Designing a nanobody against an OmpA family protein

A tyrosine sits among acidic side chains on a sheet of the target, an OmpA family protein from Burkholderiaceae, offering both a ring to pack against and a hydroxyl for hydrogen bonding.

Target sequence: MLSTQIAFACVPSRNVDIYFAFDSAEISAAEFRRLADWALEQRKNYPNQQAIYLDGYAEEVESAPRALASRRASEVERLLVQLRFNSIPMETSAAVYRTGNVSNGKRVEVSLLPACPNDCCR

Starting nanobody: QVQLVESGGGSVQAGGSLRLSCAASGSIFSLHIMGWFRQAPGKEREGVAALKVRNGRTYYANSVKGRFTVSLDNAKNTVYLQMNSLKPEDTALYYCAARADTTLEGDPFEDMDYWGQGTQVTVSA

Backbone model:
């Protein structure tokens, strides 16, 4: 499906968050299914894509959290390549999640940016 | 220094729609998060919707999911809030805000560095 031209408004990014167990970069079968189902839906609804952003997080209390965040992002990237998203530019990042009461910094935020006809998709 | 200027507020009947705009100017190249907050009389200010400038990822308060959409026009450095299916409880002063500190990752509605002066939205029954 082609993005329809909207009157100078951007199509928002499509997002899914993939969660991990403490100190782990392994993706559970349930989370992998969620990622695959989501990705299939995005290919169906947005056949033209501009970029994918993978923002990996780990909580301060986890072991080597910056490295863990990076491994989490890389694992999600690897799975998206297996799902045939390798023709779309992917950018990863890794950060330690600073939070007061926000409960789950053990995740990768996946953001898919559909192609659109205006500057909001850059 | 960043200046944020809101516009688009007004009065509407329940079920109606409004679109708010927030134009950013000044030292805007380091902006990380842009978003919308609101404050109803007698209540604390609360986050409504926000987005990451880098990738367009959006965040919404549960009370507005499915009804409000935040978006960014990078060419105009303007963030929008499209508010559909408005309810009387959406009545508030709406503020645009931005966070410039890209070295800190966390809750998208905390630690905003810049604020607009607000635009009033009134939804009558």
């Amino acid at each position: 499906m082609l993005s329809t031209q909207i009157a100078f408004a951007c199509v928002p990014s499509r997002n899914v968050d993939i969660y991990f167990a403490f100190d782990s970069a392994e993706i559970s079968a349930a989370e992998f299914r969620r990622l695959a189902d989501w990705a299939l839906e995005q290919r169906k609804n947005y056949p033209n894509q501009q970029a994918i952003y993978l923002d990996g997080y780990a909580e301060e209390v986890e072991s080597a959290p910056r490295a863990l965040a990076s491994r989490r992002a890389s694992e999600v990237e690897r799975l998206l390549v297996q799902l045939r998203f390798n023709s779309i530019p992917m950018e990863t990042s890794a950060a330690v999640y600073r939070t007061g009461n926000v409960s789950n910094g053990k995740r990768v935020e996946v953001s898919l940016l559909p192609a659109c006809p205006n500057d909001c998709c850059r | 220094q960043v200046q944020l200027v809101e516009s688009g507020g007004g009065s509407v009947q329940a079920g109606g729609s409004l679109r708010l705009s927030c134009a950013a100017s000044g030292s805007i190249f380091s902006l990380h998060i842009m978003g919308w907050f609101r404050q109803a009389p007698g209540k604390e200010r609360e986050g409504v919707a926000a987005l990451k400038v880098r990738n367009g990822r959006t965040y919404y308060a549960n009370s507005v999911k499915g009804r409000f959409t935040v978006s960014l026009d990078n060419a105009k450095n303007t963030v929008y809030l499209q508010m559909n299916s408005l309810k009387p409880e959406d009545t508030a002063l709406y503020y645009c805000a931005a966070r410039a500190d890209t070295t800190l990752e966390g809750d998208p509605f905390e630690d905003m560095d810049y604020w607009g002066q607000g635009t009033q939205v009134t939804v009558s029954a």

All structures and effects here come from computation, not from experiment. Residues are numbered sequentially along each chain rather than by an antibody scheme. The tyrosine is target Y57, which the starting binder reaches with both CDR2 and CDR3.

1. The mutation K52H replaces a CDR2 lysine that forms salt bridges with target D55 and E109 and hydrogen bonds to Y57. In silico, affinity declines relative to the starting design, so K52 stays. The variant has no reliable pose. Histidine, shorter and mostly neutral, probably serves these acids less well.

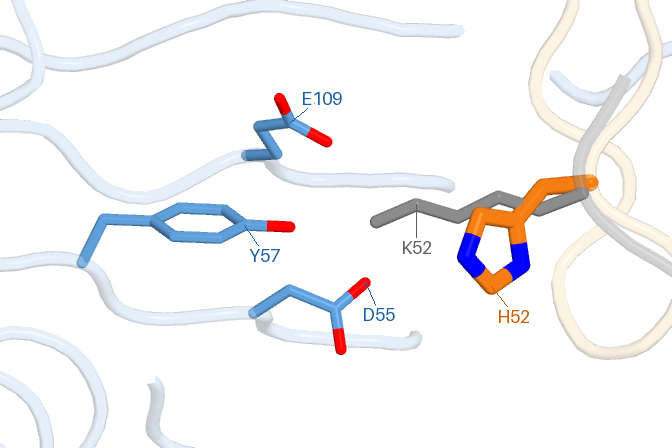
K52H beside target D55, Y57 and E109, with the old side chain gray, the new one orange and target residues blue. The close-ups each come from a single predicted structure, whose polar contacts are dashed; some don't hold up in repeat predictions, and the text doesn't count them.

2. Binder N55 in CDR2 lies against target Y53 and hydrogen bonds to D55; in CDR3, L104 has no lasting contact and D107 touches target V102. Introduce N55A, L104I and D107E, and you get an improvement in predicted binding. All three are kept. In a shifted pose, A55 retains target Y53 and gains a backbone hydrogen bond to S13, I104 meets target R98, and E107 meets target N101. Binder G56 and T103 pair their backbones with target S13 and V96, respectively. This pairing may explain the gain, though no single mutation can be credited.

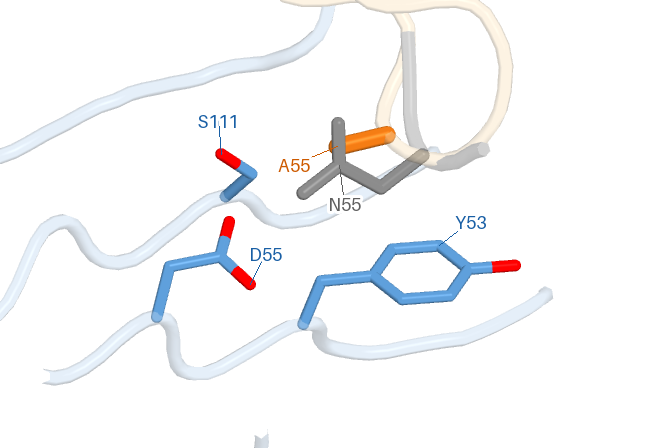
N55A with target Y53, D55 and S111.

3. Consider L51K, at a CDR2 leucine that only grazes target V11. Relative to the best design so far, predicted affinity is greatly lowered, and L51 stays. No dependable pose emerges. So light a contact hardly explains the loss; perhaps the charge disturbs the loop's own packing.

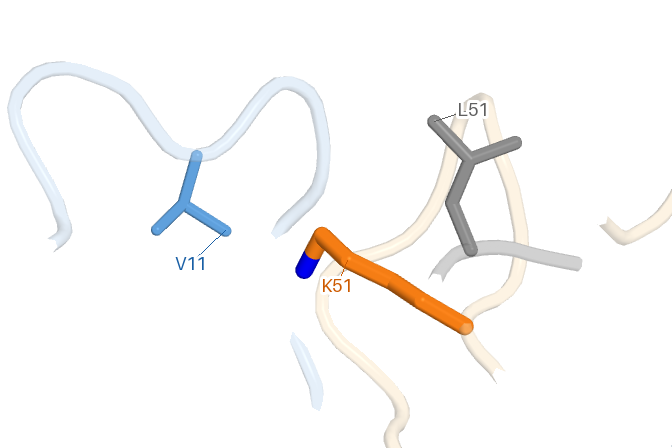
L51K with target V11.

4. Binder E110 in CDR3 forms a salt bridge with target R98 and a hydrogen bond with N101. The binder bearing E110D is predicted to stick better than the best design so far, and replaces it. The shorter aspartate only brushes those residues, so the contacts do not explain the gain.

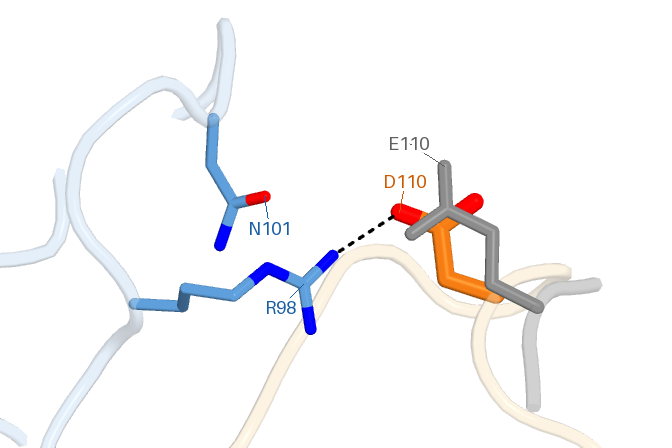
E110D with target R98 and N101.

5. This variant combines A55S, G106P and E107P. A55 contacts target S13 and Y53, G106 skims target Y97, R98 and N101, and E107 touches target N101 and hydrogen bonds to V102 and S103. In silico, affinity declines, and the set is dropped. S55 keeps the same partners, P106 grazes target Y57 and A95, and P107 rests on target Y97. The pose shifts, costing binder T103 its backbone bond and E105 its tyrosine packing, which may account for the decline.

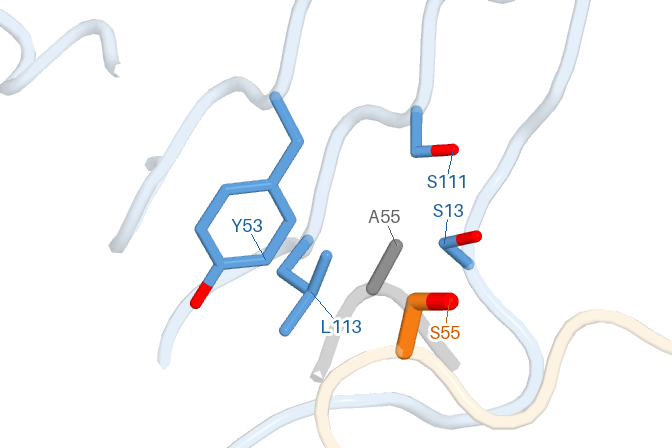
A55S with target S13, Y53, S111 and L113.

6. Binder R54 lies on target Y53 and forms salt bridges with D55 and E91. Binder D110 brushes target R98 and N101, while binder D111 pairs with that arginine. Introduce R54Y, D110N and D111Y, and predicted binding declines; none is kept. Y54 still touches target Y53 and hydrogen bonds to D55, but N110 only grazes target R98 and Y111 has no stable partner. The lost salt bridges are a plausible cause.

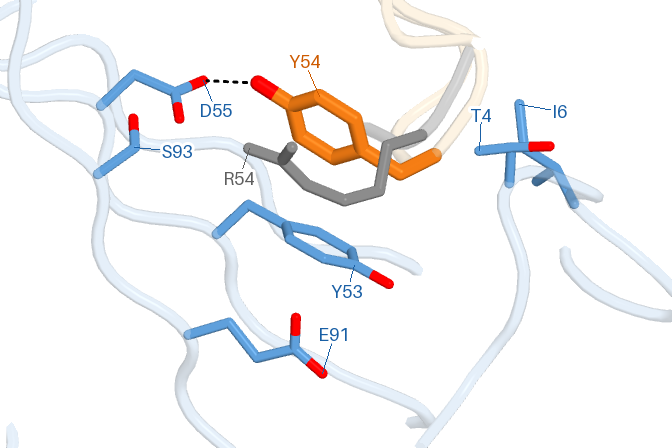
R54Y with target T4, I6, Y53, D55, E91 and S93.

7. Consider E105I, where the CDR3 glutamate lies against target Y57 and Y97 and pairs its backbone with V96 and R98. Relative to the best design so far, modelled affinity is lowered, so E105 stays. Isoleucine preserves these contacts and adds target A95, leaving the decline without an obvious explanation.

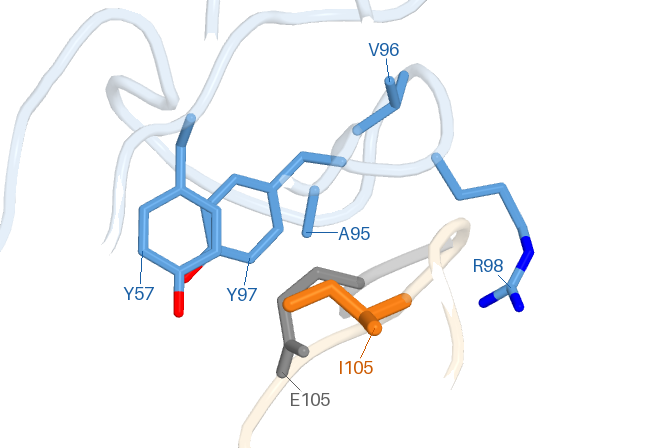
E105I with target Y57, A95, V96, Y97 and R98.

8. Binder Y59 in CDR2 lightly touches target E109, and binder G106 skims target Y97, R98 and N101. The binder bearing Y59N and G106K is predicted to stick better, and both mutations carry forward. Neither new residue holds a contact. Instead the pose shifts, bringing CDR1 residue F29 against target Y53 and L113 and giving binder R54 a backbone hydrogen bond to target S13. The benefit appears indirect.

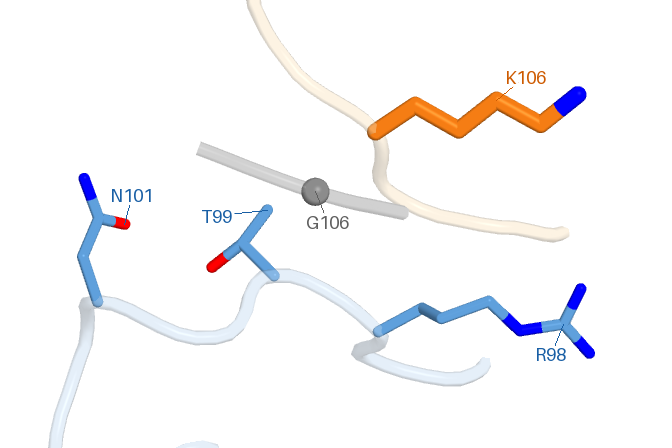
G106K with target R98, T99 and N101.

9. The mutations D101K, T102D and E105S all fall in CDR3. D101 has no lasting partner, T102 grazes target A94 and A95, and E105 now hydrogen bonds to target Y57 while keeping its tyrosine packing and backbone bond to V96. In silico, affinity declines sharply, and the variant is dropped. K101 and D102 hold no contacts, S105 only brushes target A95 and V96, and binder T103 loses target R66 and V96. The loop probably loses its grip on this strand.

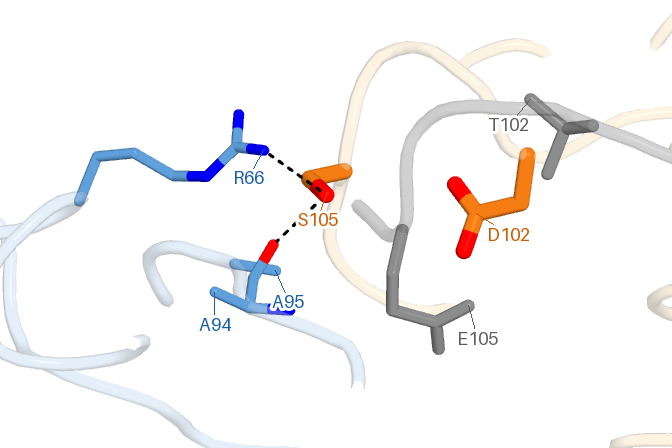
E105S and T102D with target R66, A94 and A95, the old binder laid onto the new pose.

10. Binder V53 in CDR2 just reaches target S13. Introduce V53L and you get a large decline in predicted binding, so valine stays. The binder adopts a different pose, with L53 grazing target I6. The loop may need the smaller, beta-branched side chain to hold its shape.

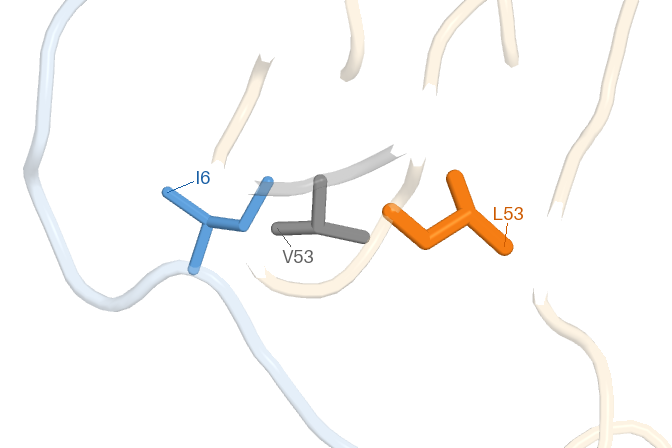
V53L with target I6.

11. Consider E105L, which replaces the glutamate engaging target Y57, V96 and Y97. Predicted affinity is greatly lowered, and the mutation is discarded. In a different pose, leucine lies against target D55, Y57, S93, A94 and A95. Together with E105I, this suggests that hydrophobic bulk cannot substitute for glutamate's flexible stem and polar tip.

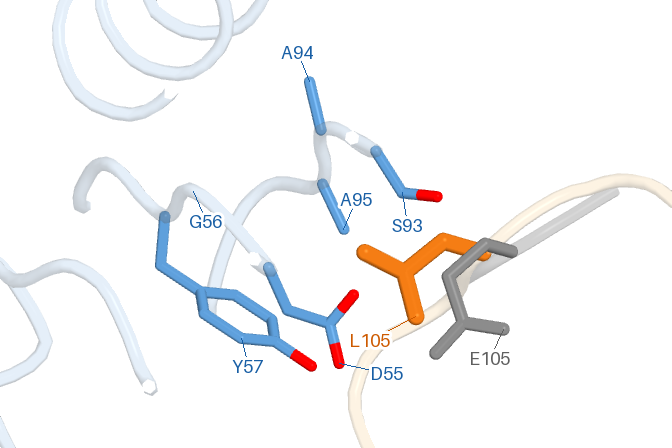
E105L with target D55, G56, Y57, S93, A94 and A95, the old binder laid onto the new pose.

12. Binder R54 forms salt bridges with target D55 and E91, binder R57 does so with target D17 and E109, and binder E105 engages target Y57, V96 and Y97. The binder bearing R54M, R57N and E105H is expected to stick far worse than the best design so far, and is set aside. No trustworthy pose is found. Removing positive charges opposite the acids probably hurts, but cannot be separated from the change at 105.

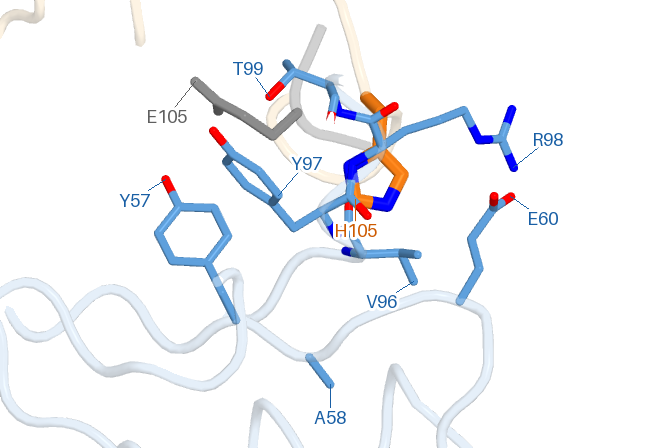
E105H with target Y57, A58, E60, V96, Y97, R98 and T99, the variant laid onto the earlier design's pose.

13. The mutations A100G and K106P alter CDR3 residues with no lasting target contact. In silico, affinity improves over the best design so far, and both are kept. Neither new residue gains a partner, but binder I104 now rests on target V96. Glycine's freedom and proline's rigidity may together favor a better loop shape. Proline at 106 also appears in variant 5, so the surrounding mutations seem to matter.

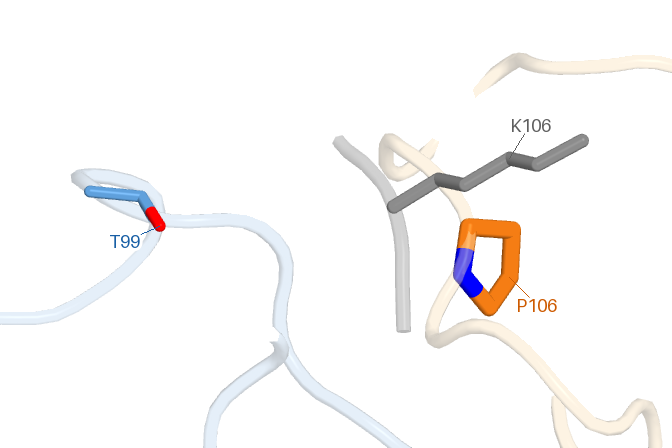
K106P with target T99.

14. Binder K52 now hydrogen bonds to target Y57 and Y97 and forms a salt bridge with E109, while binder G56 skims target V11 and S13. Introduce K52A and G56V, and predicted binding falls steeply; neither is kept. The variant has no reliable pose. Losing the lysine is a likely cause, as with K52H, although valine may also strain the turn.

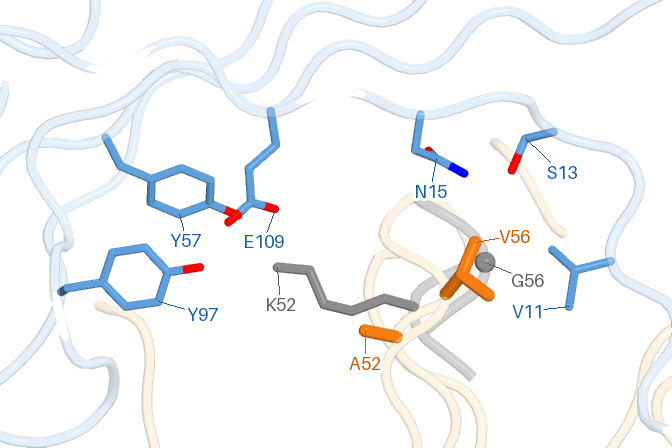
G56V and K52A with target V11, S13, N15, Y57, Y97 and E109.

15. Consider I104Q with E107Q, where the isoleucine rests on target V96 and R98 and the glutamate grazes target N101. Computed affinity is greatly lowered, and both are discarded. Q104 only brushes target A95, V96 and R98, while Q107 settles against R98. Despite new salt bridges elsewhere, binder K52 and E105 lose their hydrogen bonds to target Y97 and Y57, respectively. Those losses and looser packing may be responsible.

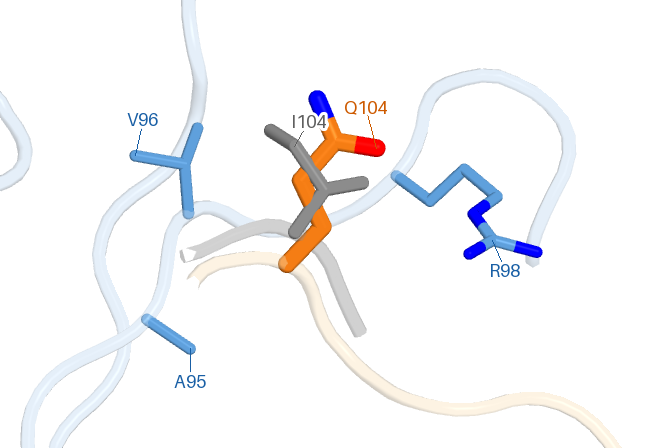
I104Q with target A95, V96 and R98.

The best design overall is variant 13, predicted to bind far better than the start. It carries N55A, Y59N, A100G, L104I, G106P, D107E and E110D, and its interface is modelled with confidence.

Final sequence: QVQLVESGGGSVQAGGSLRLSCAASGSIFSLHIMGWFRQAPGKEREGVAALKVRAGRTNYANSVKGRFTVSLDNAKNTVYLQMNSLKPEDTALYYCAARGDTTIEPEPFDDMDYWGQGTQVTVSA

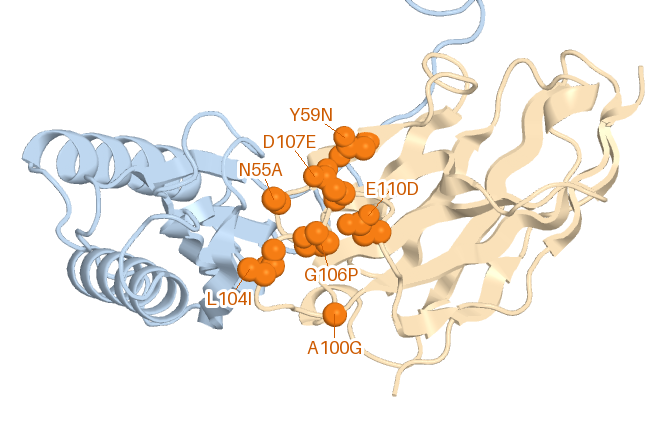
The final complex, with the target pale blue, the binder pale orange and side chains that differ from the start as orange spheres.

The predictions favor long, positive side chains at binder positions 52, 54 and 57, facing target D17, D55 and E109. In CDR3 they favor backbone pairing of T103 and E105 with target V96, a hydrophobic residue at 104, and glutamate at 105 against target Y57 and Y97. Binder F29 adds aromatic packing on target Y53 and L113, while framework residues T69 and S71 to A75 contact segments near both ends of the target chain.

Predicted gains come with changes around this core, often at positions with little direct contact. The predictions argue against neutralizing the CDR2 charges, placing lysine at binder 51 or leucine at 53, replacing E105, or loosening CDR3 from the target strand.